The target is a DUF5753 domain-containing protein from Thermomonosporaceae, or possibly one domain of it.

Target sequence: MPLGAEECLSELAFELESKGWMTLPQFDTSPKFLRVIDVRVPRIGQSVMLVAAPKVPSAEQVPWYKSATGVLFGPCTAPAKAAEAVHHLLAPWVSSALQARRDTHEPFQ

The starting design is an 81-residue minibinder: MVPQLIAESGGKRNVVEVFFDPDPGDDEAYAWALNEMYIDAIGLARLYGADEVEVRDADSGESVTYTLDELKALVLEAAAQ

Here is the predicted structure of the unmutated complex.
């Protein structure tokens, strides 16, 4: 019944791609992880990997998605919710970067 | 480099080790990983109520302390490249 790491990360990748993110699986590494970028601003991104469930009684005892610094995005049984969390982390940065790019690459005419 | 992010508020020092494994000699991978770390540093500062984040190389002991405004500028400048 438990999903493997590649399966969990692939489910997250599907949800992120439905929101317009590009995902780049890195499954030949330890830990396995997913790189998440917007192709318009590829320098802005996030690595997502798995961690054991938090040790609280109410937490579902499955792997959880986490950031490179350990911020939890949610359990692997809820990939759509985790994708929302990743989107909330990154989308403001992408928006800011695109606005800054327009201000410098399209000067007053 | 083995980076640590350090956020201090109210005399509490919060230290987090960062997953940072760009391929050696790959300048694009290194730049990408560095920018991810700056985004995470802003998140860490927000989480702990810190105004600054120290980025420390655990191997050499060298460090640089950034304000949140400096980190934001670094992220956006890298994104404009």
């Amino acid at each position: 019944m438990p999903l493997g790491a590649e399966e969990c990360l692939s489910e997250l990748a599907f949800e992120l791609e439905s929101k317009g993110w590009m995902t780049l699986p890195q499954f030949d590494t330890s830990p396995k992880f997913l790189r998440v970028i917007d192709v318009r601003v590829p320098r802005i991104g996030q690595s997502v990997m798995l961690v054991a469930a938090p040790k609280v009684p109410s937490a579902e005892q499955v792997p959880w998605y986490k950031s490179a610094t350990g911020v939890l995005f949610g359990p692997c049984t809820a990939p759509a919710k985790a994708a929302e969390a990743v989107h909330h982390l990154l989308a403001p940065w992408v928006s800011s970067a695109l606005q800054a790019r327009r201000d410098t690459h399209e000067p007053f005419q | 480099m083995v980076p640590q992010l350090i956020a201090e508020s109210g005399g509490k020092r919060n230290v987090v080790e960062v997953f940072f494994d760009p391929d050696p000699g790959d300048d694009e991978a290194y730049a990408w990983a560095l920018n991810e770390m700056y985004i995470d540093a802003i998140g860490l500062a927000r989480l702990y109520g810190a105004d600054e984040v120290e980025v420390r190389d655990a191997d050499s002991g060298e460090s640089v302390t950034y304000t949140l405004d400096e980190l934001k500028a670094l992220v956006l400048e890298a994104a404009a490249q």

The site includes the target's strand residues Arg35, Ile37, Gln46 and Ser47, loops carrying Arg43, Ile44 and Thr69, and a helix bearing Trp93. No experiment stands behind the structures or outcomes here; all are computed predictions. Each mutant is compared with the incumbent, the best design so far. Replaced residues belong to the binder, and the residues they contact belong to the target.

What is your verdict on proline in place of Asn35, tyrosine in place of Glu36 and serine in place of Ala78: tighter, looser or the same binding?

Result: Predicted to be far looser. In the binder's first helix, Asn35 hydrogen-bonds to the Arg43 backbone and Glu36 to Gln46 and Ser47, while Ala78, in the second helix, only grazes Arg43. The mutant has no reliable pose. Proline may disrupt the helix and tyrosine may crowd a polar spot, but their effects cannot be separated.

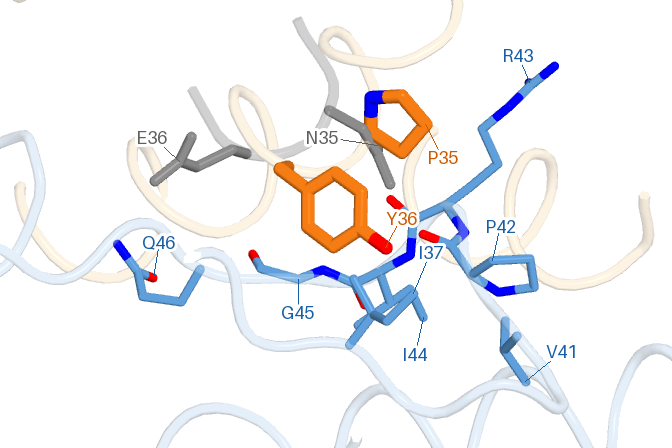
Tyrosine in place of Glu36 and proline in place of Asn35, overlaid on the earlier pose near target Arg43 and Gln46, with old side chains gray, new ones orange and target residues blue. Throughout, dashed lines are the polar contacts of just the one model drawn; a bond that most other predictions lack is treated as absent in the text.

Does glutamine in place of Glu36, by itself, improve binding?

Result: No, predicted binding worsens. Glutamine keeps the shape of the side chain that bonds to Gln46 and Ser47, yet the mutant finds no convincing placement. Losing the charge, or trading an acceptor for a donor, may matter in this background.

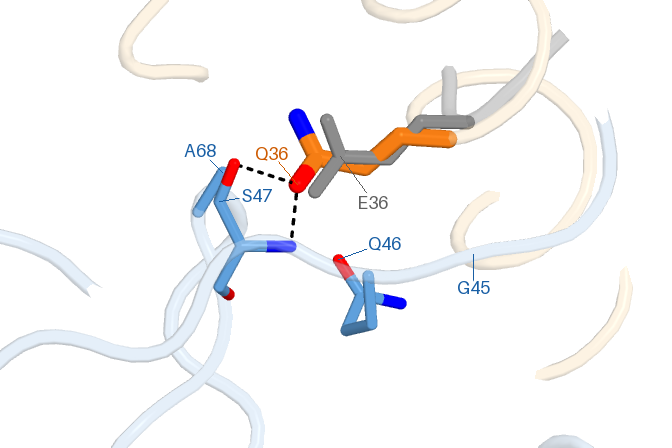
Glutamine in place of Glu36, near target Gln46 and Ser47.

Do phenylalanine in place of Trp32 and arginine in place of Lys72 hurt or help binding?

Result: They are predicted to help, and this mutant becomes the incumbent. In the first helix, Phe32 gives up tryptophan's hydrogen bond to the Pro42 backbone but still packs against Arg35, Ile37, Arg43, Gly45 and Gln46. Arg72, in the second helix, lies against Trp93 as lysine does. The binder's Leu5 now reaches Thr69, and its Asp40 bonds to Ser67. The smaller ring may seat better, though either replacement could be responsible.

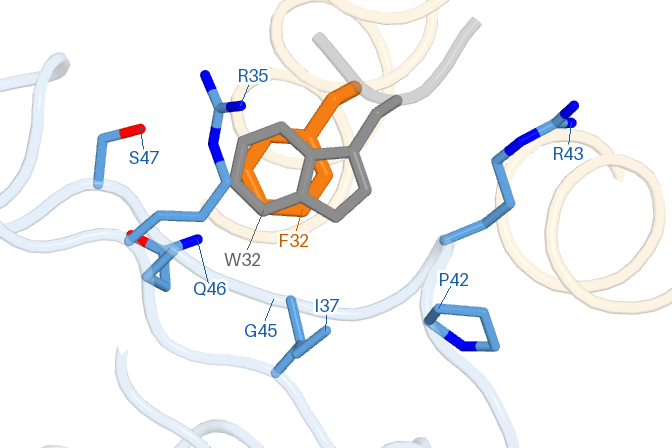
Phenylalanine in place of Trp32, among target Arg35, Ile37, Pro42 and Arg43.

How would arginine in place of Phe32 and glutamate in place of Leu76 change engagement with the target?

Result: Modelled engagement weakens greatly. Phe32 sits between Arg35 and Arg43, and second-helix Leu76 rests on Trp93, Ser96 and Ala97. No dependable pose remains, plausibly because both hydrophobic contacts now have to accommodate a charge.

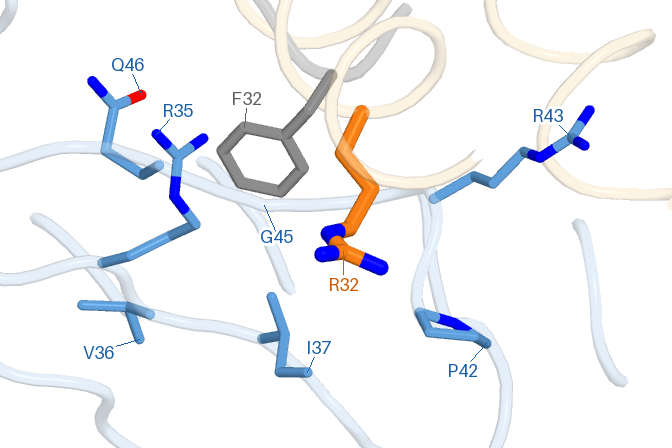
Arginine in place of Phe32, near target Arg35, Ile37 and Arg43.

If you ordered the mutant with leucine in place of Asp40, would it bind better or worse than the incumbent?

Result: Worse; predicted binding drops. From the first helix, Asp40 hydrogen-bonds to Gln46, Ser67 and Thr69, which leucine's side chain cannot do. The pose shifts, Leu40 meets Ile44 instead, and the binder's Leu5 and Phe19 lose packing. The aspartate appears to hold the binder in register.

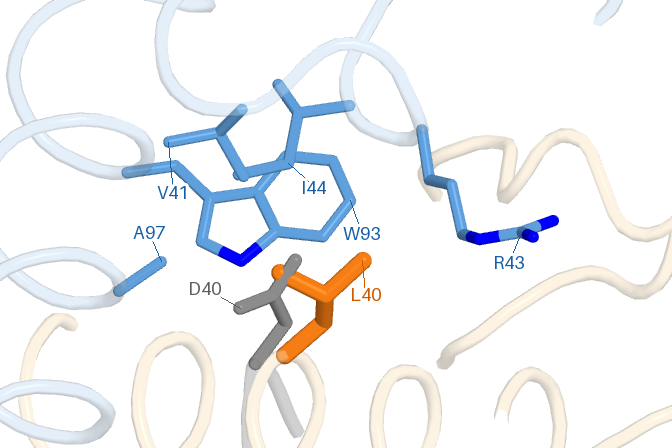
Leucine in place of Asp40, with the old binder overlaid on the new pose, near target Arg43, Ile44 and Trp93.

Is binding tighter, looser or the same with phenylalanine in place of Leu76?

Result: Far looser, by prediction. Leucine fits against Trp93, Ser96 and Ala97, whereas this mutant cannot be placed with confidence. Hydrophobicity alone seems insufficient, and the rigid ring may be too bulky.

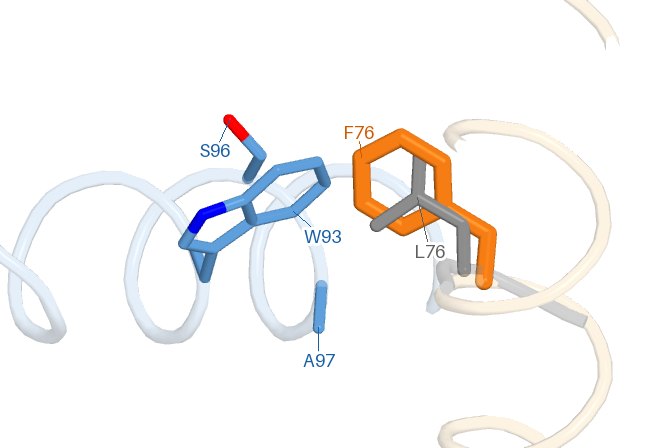
Phenylalanine in place of Leu76, beside target Trp93, Ser96 and Ala97.

Does valine in place of Ala31 improve binding?

Result: Yes, predicted binding improves greatly, and the mutant takes over as incumbent. Ala31, in the first helix, makes no lasting contact, but valine reaches Arg43, and the binder's Val75 gains packing on Ile44. The added methyl groups probably cover the nonpolar stem of the arginine.

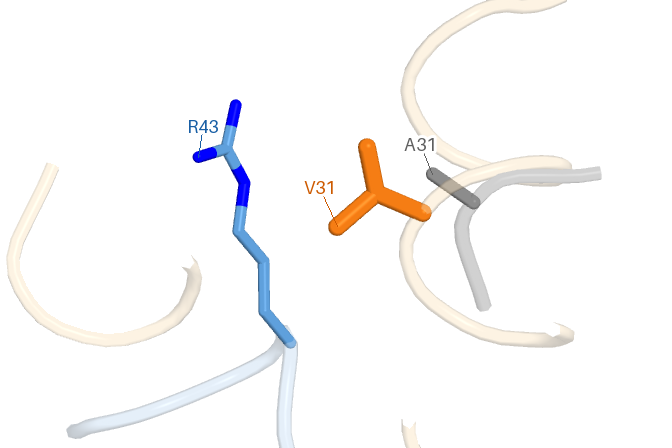
Valine in place of Ala31, beside target Arg43.

Do threonine in place of Glu28 and isoleucine in place of Asn35 hurt or help?

Result: They hurt predicted binding. Glu28, in the first helix, forms a salt bridge with Arg43, while threonine makes no stable contact. Ile35 packs on Arg43 and Ile44 but forfeits asparagine's hydrogen bond to the Arg43 backbone. The new packing apparently cannot repay the polar losses.

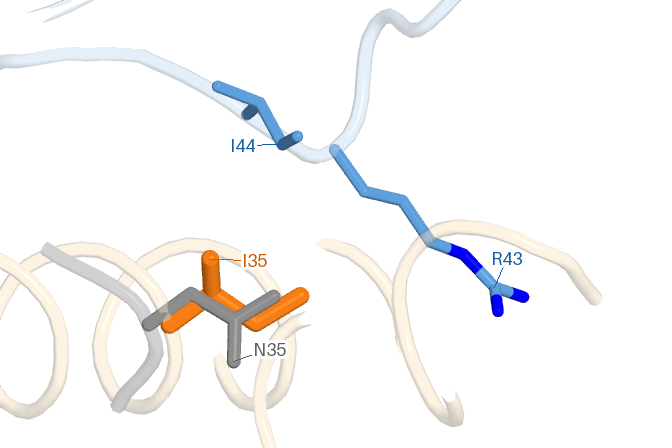
Isoleucine in place of Asn35, beside target Arg43 and Ile44.

How would histidine in place of Val18 and tyrosine in place of Phe19 change engagement?

Result: Predicted engagement is much weaker. In this binder loop, His18 keeps valine's packing on Thr69, adds a hydrogen bond to it and touches Ala68. Tyr19 retains Pro31, Met49 and the backbone bond to Ala68, but stops packing on Ala68, and the binder's Leu5 leaves Thr69. These modest changes do not explain so large a drop.

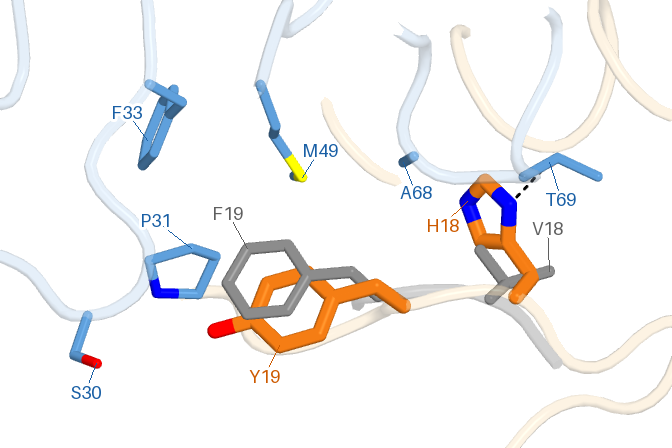
Histidine in place of Val18 and tyrosine in place of Phe19, near target Pro31, Met49, Ala68 and Thr69.

Would a mutant with glutamine in place of Glu36, valine in place of Gly43 and histidine in place of Leu44 bind better or worse?

Result: Better; predicted binding improves, making this the incumbent. Gln36 keeps the hydrogen bonds to Ser47 but loses touch with Gln46. Further along the first helix, two previously idle positions engage: Val43 packs on Val71, and His44 hydrogen-bonds to Thr69 while packing on it and Val71. Since glutamine alone scores worse in an earlier background, these new contacts are the likelier source of the gain, though neither is isolated.

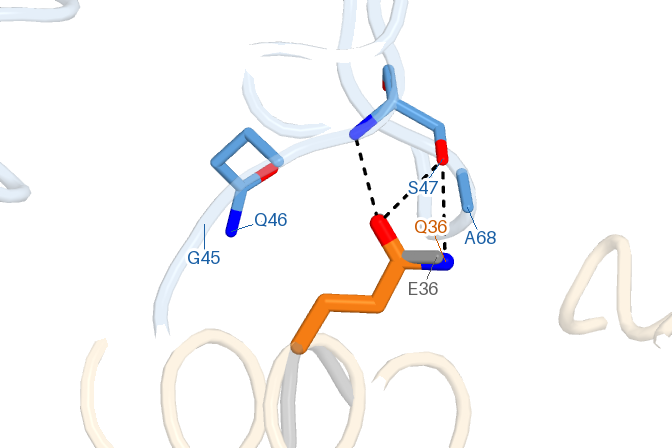
Glutamine in place of Glu36, beside target Gln46 and Ser47.

What is your verdict on aspartate in place of Gln81: tighter, looser or the same?

Result: Predicted to be about the same, so the incumbent stays. Either side chain at the binder's C-terminus only brushes Arg43, probably too loosely for a negative charge to matter.

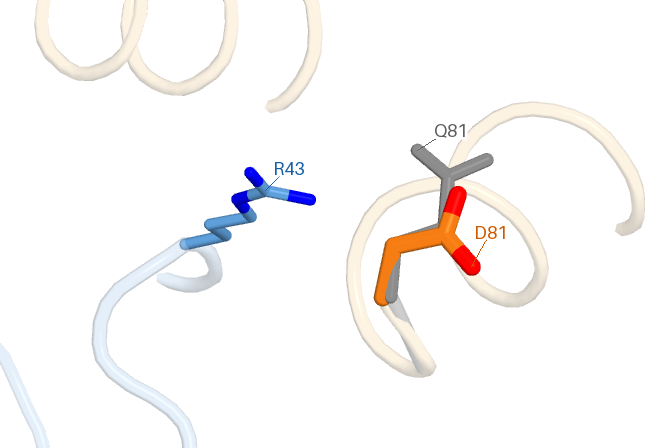
Aspartate in place of Gln81, near target Arg43.

Do isoleucine in place of Pro3 and glutamate in place of Gln4 improve binding?

Result: No, they make predicted binding worse. Neither position, in the binder's first strand, holds a target contact before or after. The binder's Val16 regains Thr69, but its Leu5 loses that residue and its Phe19 loses Pro31 and Phe33, suggesting an indirect effect.

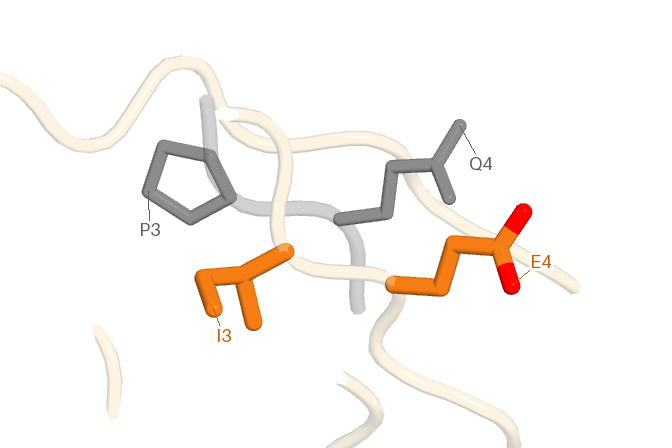
Isoleucine in place of Pro3 and glutamate in place of Gln4, with no target residue close enough to draw.

Do tyrosine in place of Phe32, leucine in place of Gln36 and phenylalanine in place of Ala79 hurt or help?

Result: They hurt predicted binding badly, and no trustworthy pose emerges. Tyrosine adds a hydroxyl to a closely surrounded ring, leucine removes the side chain bonding to Ser47, and phenylalanine puts bulk where second-helix Ala79 meets Ile44. Any of these could be responsible.

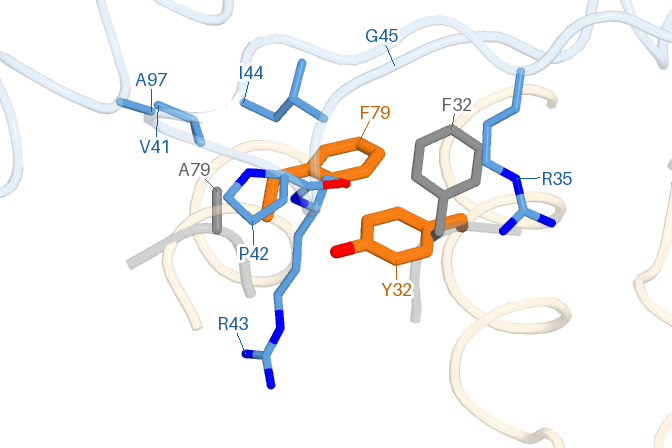
Tyrosine in place of Phe32 and phenylalanine in place of Ala79, overlaid on the earlier pose near target Arg35, Arg43 and Ile44.

How would isoleucine in place of Pro3, arginine in place of Ala73 and leucine in place of Ala80 change engagement?

Result: Computed engagement weakens. None of the original residues holds a target contact, and of the new ones only Leu80, in the second helix, does, packing on Ala100 and Arg101. The binder's Leu5 and Phe19 lose the same contacts as in the previous mutant carrying Ile3, which casts suspicion on that shared replacement.

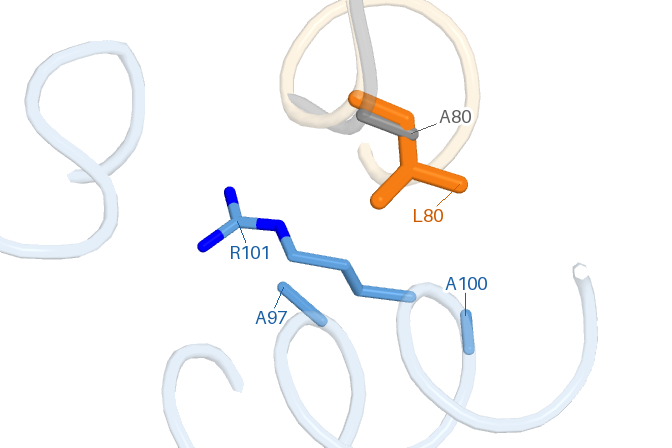
Leucine in place of Ala80, near target Ala97, Ala100 and Arg101.

If you ordered arginine in place of Phe32 with leucine in place of His44, would binding be better or worse?

Result: Far worse; predicted binding drops sharply. Arg32 gives up the ring's broad packing and brings a positive charge close to Arg35, where repulsion is likely. Leu44 loses histidine's hold on Thr69 and Val71. Both probably contribute.

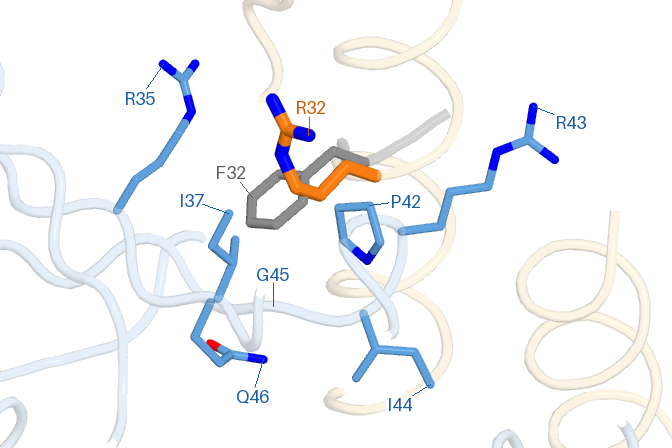
Arginine in place of Phe32, near target Arg35, Ile37 and Arg43.

Is binding tighter, looser or the same with arginine in place of Ala79?

Result: Predicted to be far looser. Alanine tucks against Ile44, while the mutant has no credible pose. As with the mutant carrying phenylalanine here, there may be too little room.

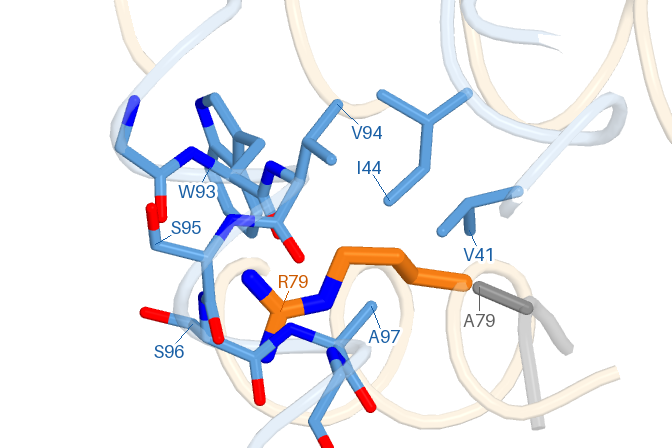
Arginine in place of Ala79, overlaid on the earlier pose near target Ile44, Trp93 and Ala97.

The best design overall carries Val31, Phe32, Gln36, Val43, His44 and Arg72. It is predicted to bind far better than the start, with a confidently modelled interface.

Final sequence: MVPQLIAESGGKRNVVEVFFDPDPGDDEAYVFALNQMYIDAIVHARLYGADEVEVRDADSGESVTYTLDELRALVLEAAAQ

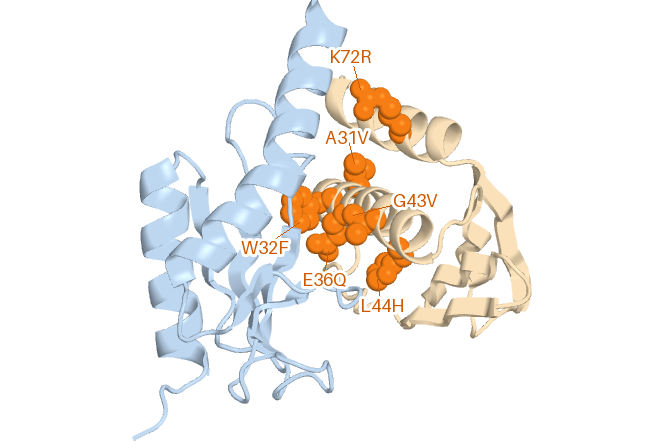
The final complex, with the target pale blue, the binder pale orange and side chains that differ from the start as orange spheres.

The predictions favor a binder whose first helix carries most of the interface. Around the target's Arg43, they favor valine at binder position 31, an acid at 28 and asparagine at 35, with phenylalanine at 32 reaching Arg35 and Ile37. Position 36 suits a hydrogen-bonding partner for Ser47, with glutamine favored only alongside other replacements. Aspartate at 40, valine at 43 and histidine at 44 engage the target's Thr69 and Val71 loop.

The binder's Ile39, Ile42, Arg72, Val75 and Leu76 cover Trp93, and its Val18 and Phe19 hold the edge from Pro31 to Thr69. The predictions argue against positive charge at 32, bulk at 76 or 79, trading the polar anchors for hydrophobic side chains, and disturbing the first strand or that edge loop.